A phenylalanine on a surface loop marks the site studied here on a bacterial RelE-domain-containing protein. Beside that loop lie strands bearing both hydrophobic and charged side chains, and a helical minibinder of 65 residues sits across the two through its first and third helices. All structures here are computer models, and every effect on binding is predicted from them rather than measured.

Target sequence: MTYKLVLSDEVRKQLKKMDKHVGLMLAKDMKKRLDGLTNPRQIGKALTGQFKGLWRYRVGSYRVICHIIDDELVVLALEVGHRKEIYK

Starting binder sequence: NDEKIEDLRDILRVLRRELEARPFSEELRRLFKEAVRAFKRGDYKRTEKLLRKAFDLMEEEERQQ

Computed backbone of the complex, before any changes:
Amino acid sequence: MTYKLVLSDEVRKQLKKMDKHVGLMLAKDMKKRLDGLTNPRQIGKALTGQFKGLWRYRVGSYRVICHIIDDELVVLALEVGHRKEIYK
Amino acid sequence: NDEKIEDLRDILRVLRRELEARPFSEELRRLFKEAVRAFKRGDYKRTEKLLRKAFDLMEEEERQQ
Repeated sequence: MTYKLVLSDEVRKQLKKMDKHVGLMLAKDMKKRLDGLTNPRQIGKALTGQFKGLWRYRVGSYRVICHIIDDELVVLALEVGHRKEIYK
Repeated sequence: NDEKIEDLRDILRVLRRELEARPFSEELRRLFKEAVRAFKRGDYKRTEKLLRKAFDLMEEEERQQ
């Protein structure tokens, strides 16, 4: 059983706001790292409080916040942020 | 610690985007605003409590037809 990466509408909007080349590469890198996982919890960090099963993943210089939906075998990307911006 | 604060910030950003994208109740929007205020003044225990309540309410509203 493998999990499918799904991008929320908000993440799709964030990618479109980026420089075209950067957005395409980030989308490709997210798919490479997060799509088709058998255990998505092995490579990320659970956020405090475990709200809706939120996890943070590092993809290059970006952080991706996902909701793991076990019933649907989905890793749903909800928010993308640059590491520097998130820290501020 | 810094990781918990970073986590709470990421959670707040997720909730903000959900509220911007979909029609949720005014009660949920008030919980979010209160959570942001608590976060800004460094009250991280209250921030976490408000976020738990907000996400529980959001799930309930998503279930209702």

Mutations always refer to the binder. Each candidate is made from the baseline, the best design so far, and compared with it.

The first candidate is R13→A + E62→R. Binder R13, in helix 1, rests against target E79, while E62, in helix 3, forms a salt bridge with target K52. The variant is predicted to be a better binder and becomes the baseline. A13 still touches E79, R62 finds no stable partner, and binder E48 loses its packing against target F51. These contacts do not explain the gain, and neither mutation can be credited alone.

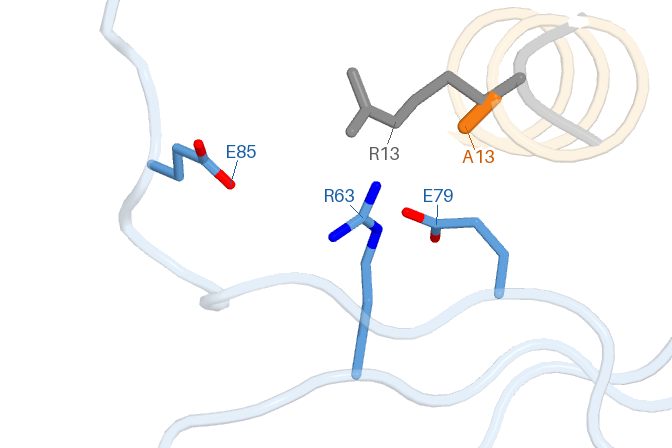
R13→A near target R63, E79 and E85, with the old side chain gray, the new one orange and target residues blue. Each close-up shows one of several predicted models, with close polar atoms joined by dashes; a bond that most other predictions lack is treated as absent in the text.

D10→A removes a helix 1 carboxylate that pairs with target R56 and R63, from a side chain that also lies against I65. The variant's affinity is estimated to be lower than the baseline's. It cannot be placed reliably on the target, plausibly because a methyl group offers the arginines no polar partner.

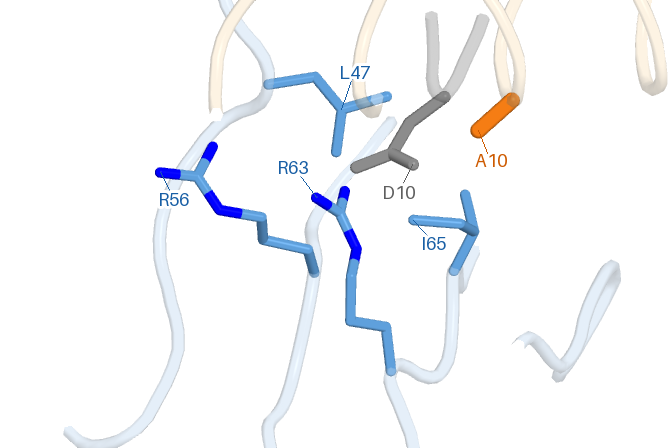
D10→A with target R56, R63 and I65.

E6→K + D10→N alters the same aspartate along with binder E6, which lies against target R56 and forms a salt bridge with it. If both are introduced, binding is expected to weaken sharply. No dependable binding arrangement emerges. Replacing two acids with a cation and a neutral amide probably suits the arginines poorly, though the separate effects are unknown.

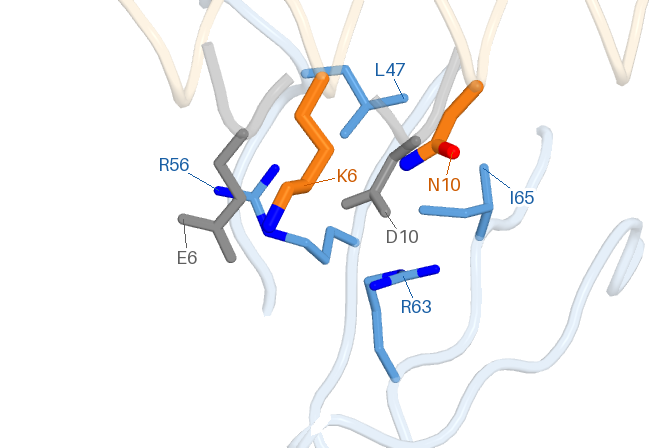
E6→K + D10→N with target R56, R63 and I65.

D10→P + F55→R combines loss of that aspartate with loss of a helix 3 ring that contacts target F51. With this pair, the modelled interaction is severely undermined. The binder's position is again uncertain. Proline may distort helix 1, and arginine puts charge into an aromatic contact, so either could be responsible.

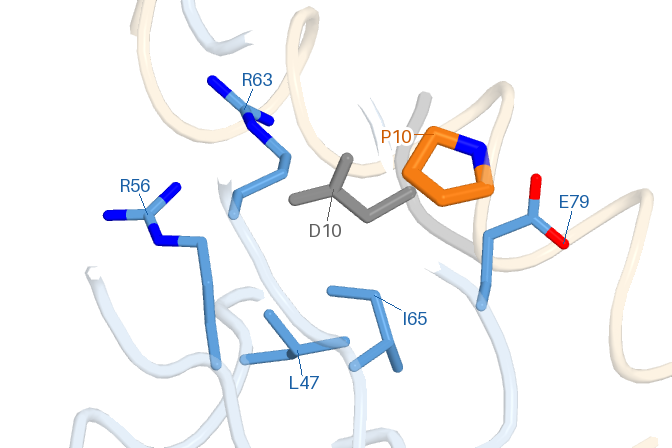
D10→P with target R56, R63, I65 and E79.

R9→M replaces a helix 1 arginine that only grazes target E85. On this prediction, binding would be essentially no different, and the baseline stands. Methionine just brushes target Y87, suggesting that both side chains are peripheral.

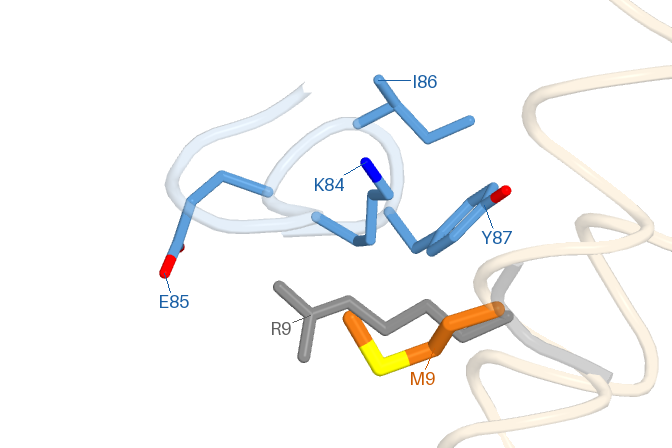
R9→M with target E85, I86 and Y87.

K4→H + E48→D changes two residues at the target loop: K4 in helix 1 lightly touches T48, and E48 in helix 3 skims T48 and F51. The pair has a neutral influence on predicted binding and is not retained. H4 rests against T48 and hydrogen-bonds to it, D48 remains marginal, and binder R9 gains contact with target I86. Such additions at the rim apparently count for little.

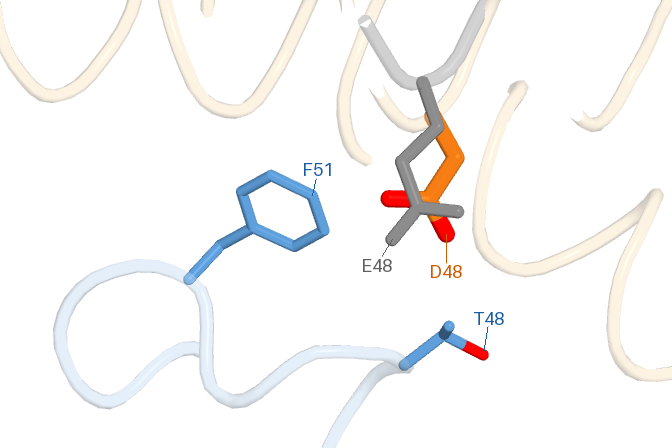
E48→D with target T48 and F51.

R17→N + A21→H falls late in helix 1. Binder R17 lies along target E10, Q14 and E79, forming a salt bridge with E79, and A21 touches target E10. The variant is predicted to be a much worse binder than the baseline. Its placement is unreliable. Asparagine lacks the reach and charge to serve the glutamates, and histidine may crowd the space that alanine occupied.

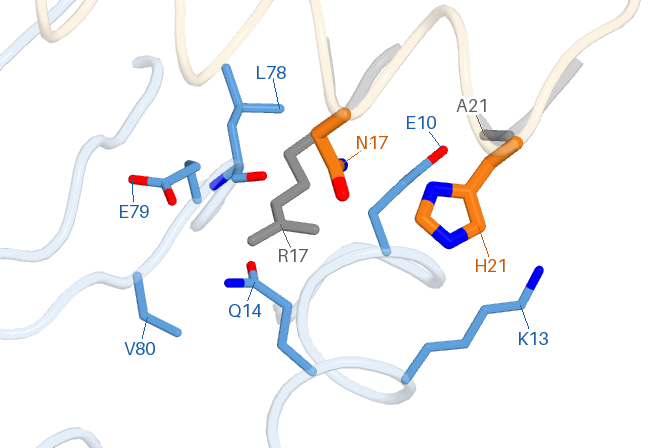
R17→N + A21→H, overlaid on the earlier design's pose, with target E10, Q14 and E79.

I11→W enlarges a helix 1 side chain that sits against target F51. Affinity is estimated to fall far below the baseline's. The model yields no trustworthy complex, most likely because the indole is too bulky for the space beside the loop.

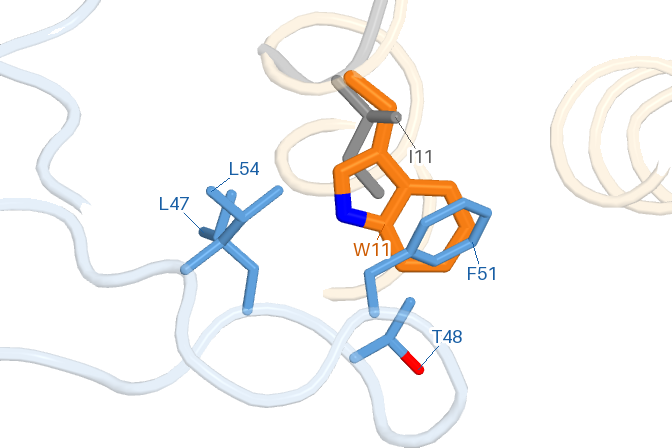
I11→W, overlaid on the earlier design's pose, with target L47, F51 and L54.

D10→S + L15→I changes the aspartate that bridges target R56 and R63, together with a helix 1 leucine that has no lasting target contact. With both introduced, binding is expected to stay about the same, so the baseline is kept. S10 hydrogen-bonds to target R63 and E79 and still meets I65, while I15 stays uninvolved. The binder shifts, and its E3 and D7 give up salt bridges with target K45 and gain them with R56 and R63, respectively. The hydroxyl and these neighboring acids seem to compensate for the aspartate.

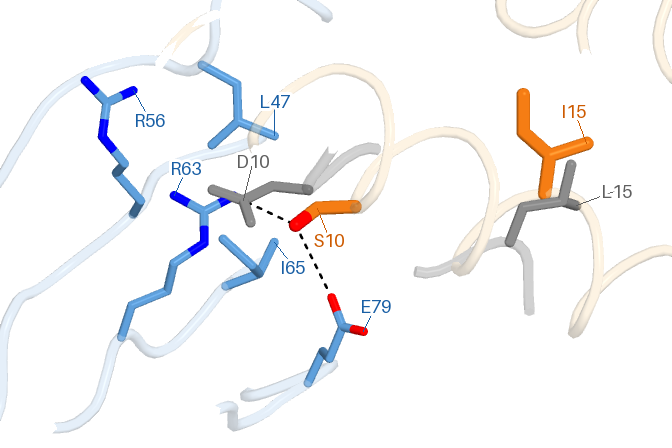
D10→S + L15→I with target R56, R63, I65 and E79.

D10→S + A13→R makes the same exchange beside the target arginines and restores arginine where A13 touches target E79. The computed interaction is left about as strong, and the pair is set aside. S10 repeats its hydrogen bonds, R13 forms a salt bridge with E79, and the binder again shifts, with its E3 moving from target K45 to R56. Position 10 thus appears able to do without a charge when a small polar group fits.

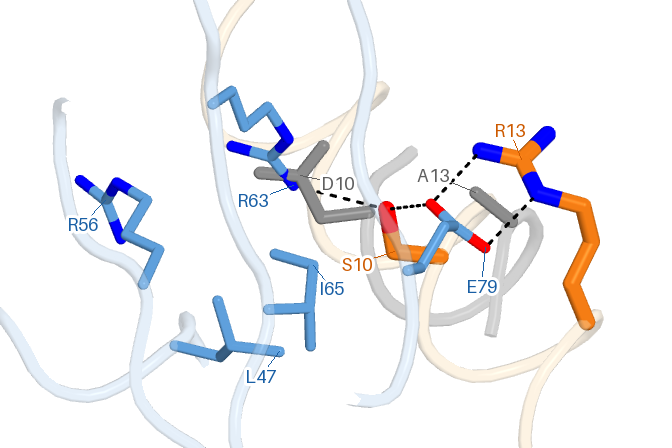
D10→S + A13→R with target R56, R63, I65 and E79.

E6→L + R9→V replaces the glutamate paired with target R56 and the arginine at the edge of target E85. On this prediction, the pair would make binding weaker. L6 lies against target R56 and Y87, V9 meets I86, and binder E48 regains contact with F51. The nonpolar contacts may not repay the lost salt bridge in this pose, or valine may destabilize the helix.

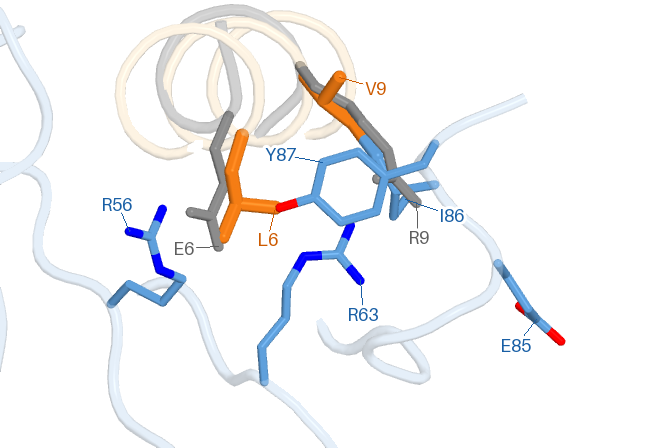
E6→L + R9→V with target R56, I86 and Y87.

E18→Y changes a helix 1 glutamate that makes only faint contact with target L78. The mutation strongly favors predicted binding, and this candidate becomes the baseline. Y18 rests against target H67 and L78 and hydrogen-bonds to H67. As the binder shifts, its V14 reaches target L54, E59 hydrogen-bonds to H67, and E3 pairs with R56, although D7 loses its salt bridge with K45. Tyrosine probably succeeds by covering a partly hydrophobic strand surface while supplying a polar tip.

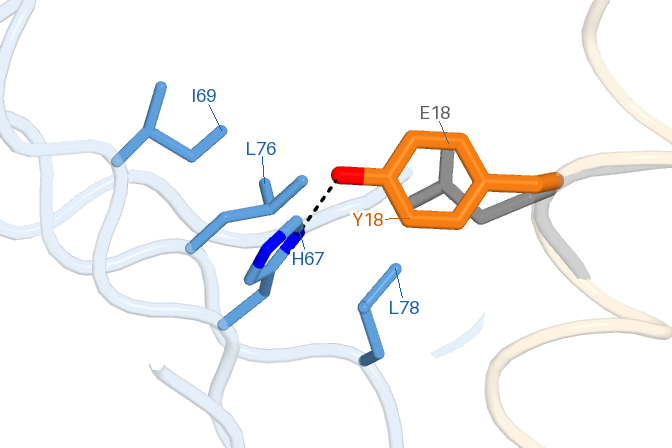
E18→Y, with the old binder overlaid on the new pose, near target H67, I69, L76 and L78.

F55→R, now alone, replaces a ring that in the current baseline contacts target F51, K52, L54 and H67. The variant is predicted to be a far worse binder. R55 reaches only target Q50 and F51. The pose moves, and despite new polar contacts from binder E6 and D7, I11 leaves target L54 and Y18 loses its hydrogen bond to H67. The phenyl ring seems to fill a hydrophobic space between loop and strands that a charged chain cannot.

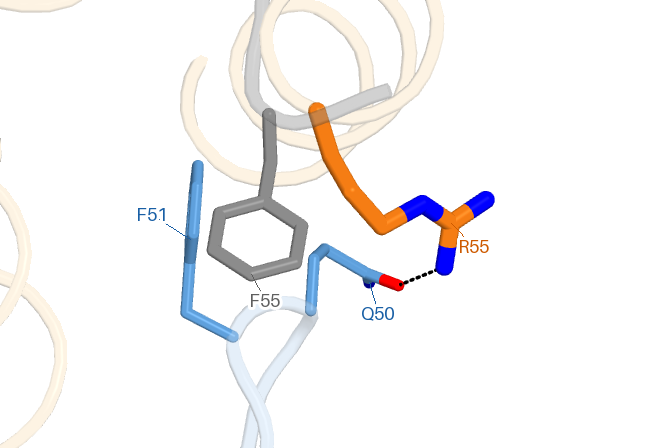
F55→R, with the old binder overlaid on the new pose, near target Q50 and F51.

E3→Q neutralizes a glutamate early in helix 1 that forms salt bridges with target K45 and R56. Estimated affinity is close to that of the baseline, which remains in place. Q3 retains only a glancing contact with R56. These ion pairs near the helix end may be too exposed to water to contribute much.

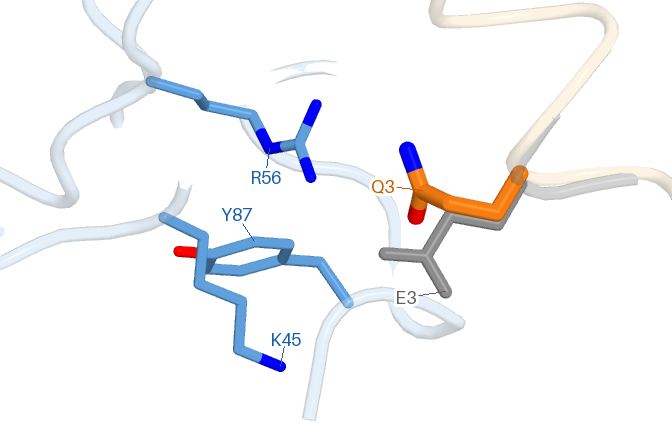
E3→Q with target K45, R56 and Y87.

R17→H replaces the arginine that now bridges target E10 and E79. If it is introduced, binding is expected to weaken greatly. No reliable pose is found. Histidine, like the asparagine tried earlier, is shorter and largely uncharged, which suggests that the glutamates require a long cation.

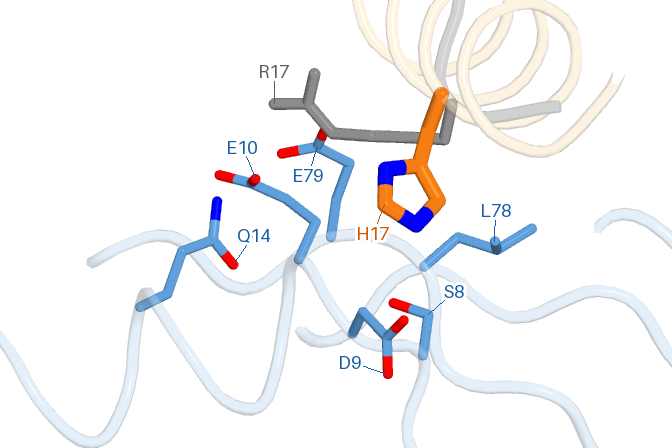
R17→H, overlaid on the earlier design's pose, with target E10, L78 and E79.

Y18→R exchanges the ring that contacts target H67 and L78 and hydrogen-bonds to H67. Due to this mutation, the modelled interaction is badly undermined. R18 merely grazes target E10 and L78. Binder E6 regains its salt bridge with R56, but the contacts of V14 with L54 and of E59 with H67 disappear. Neither glutamate nor arginine engages H67 from this position, so the aromatic residue likely helps set the whole pose.

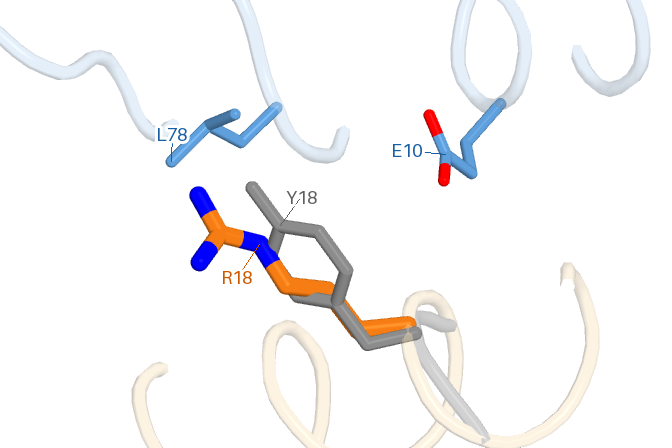
Y18→R, with the old binder overlaid on the new pose, near target E10 and L78.

E6→Q + I11→V changes a glutamate that no longer has a consistent target partner and an isoleucine that touches target L47, F51 and L54. On this prediction, the pair would make binding stronger, and both mutations are retained. Q6 lightly touches target R63, while V11 keeps F51 and L54 but leaves L47. Binder D7 trades packing against target T48 for a hydrogen bond. The smaller valine may let the helix settle closer to the loop, although the two mutations are not tested separately.

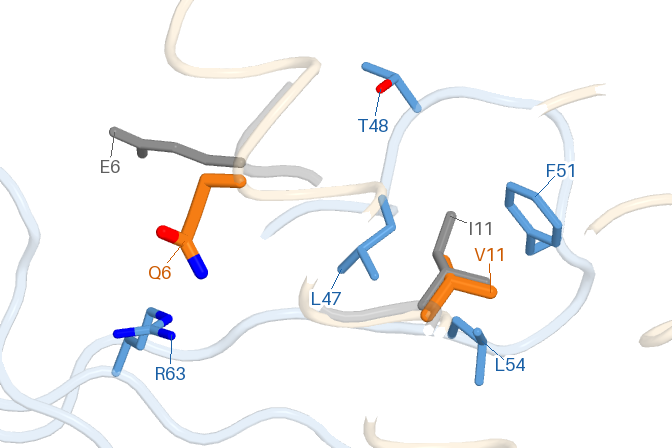
E6→Q + I11→V with target T48, F51, L54 and R63.

This candidate is the best overall, carrying E6→Q + I11→V + R13→A + E18→Y + E62→R. It is predicted to bind far better than the starting design, with a confidently modelled interface in which binder R62 now forms a salt bridge with target E72.

Final binder sequence: NDEKIQDLRDVLAVLRRYLEARPFSEELRRLFKEAVRAFKRGDYKRTEKLLRKAFDLMEEERRQQ

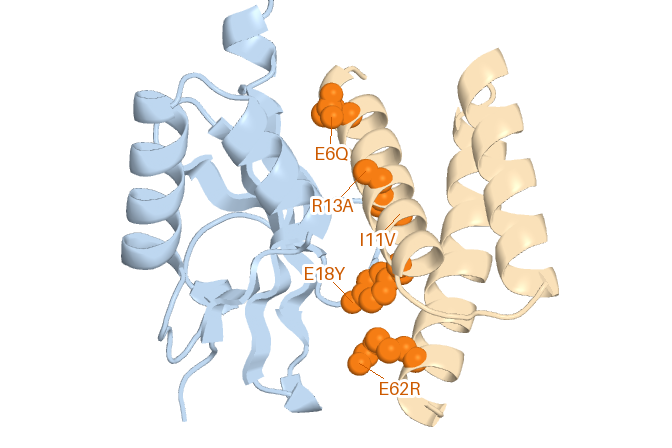
The final complex, with the target pale blue, the binder pale orange and side chains that differ from the start as orange spheres.

The predictions favor a binder that covers the hydrophobic surface formed by target F51, L54 and L78 and engages H67. That means phenylalanine at binder position 55, tyrosine at 18 and a compact aliphatic residue at 11, supported by V14 and L51. On the charged flanks, they favor arginine at 17 for target E10 and E79, and aspartate at 10 for R63, with serine a tolerated alternative in the pairs tested. Binder D7 links target T48 and R56 in the model, but is never varied. Positions 3 and 9 accept glutamine and methionine, respectively, and added contacts at the rim bring no evident benefit.

The predictions disfavor arginine in place of either aromatic residue, tryptophan at 11, a shorter side chain at 17 and alanine at 10. Proline within helix 1 and added positive charge facing the target arginines also look risky, although both appear only in combination with other mutations.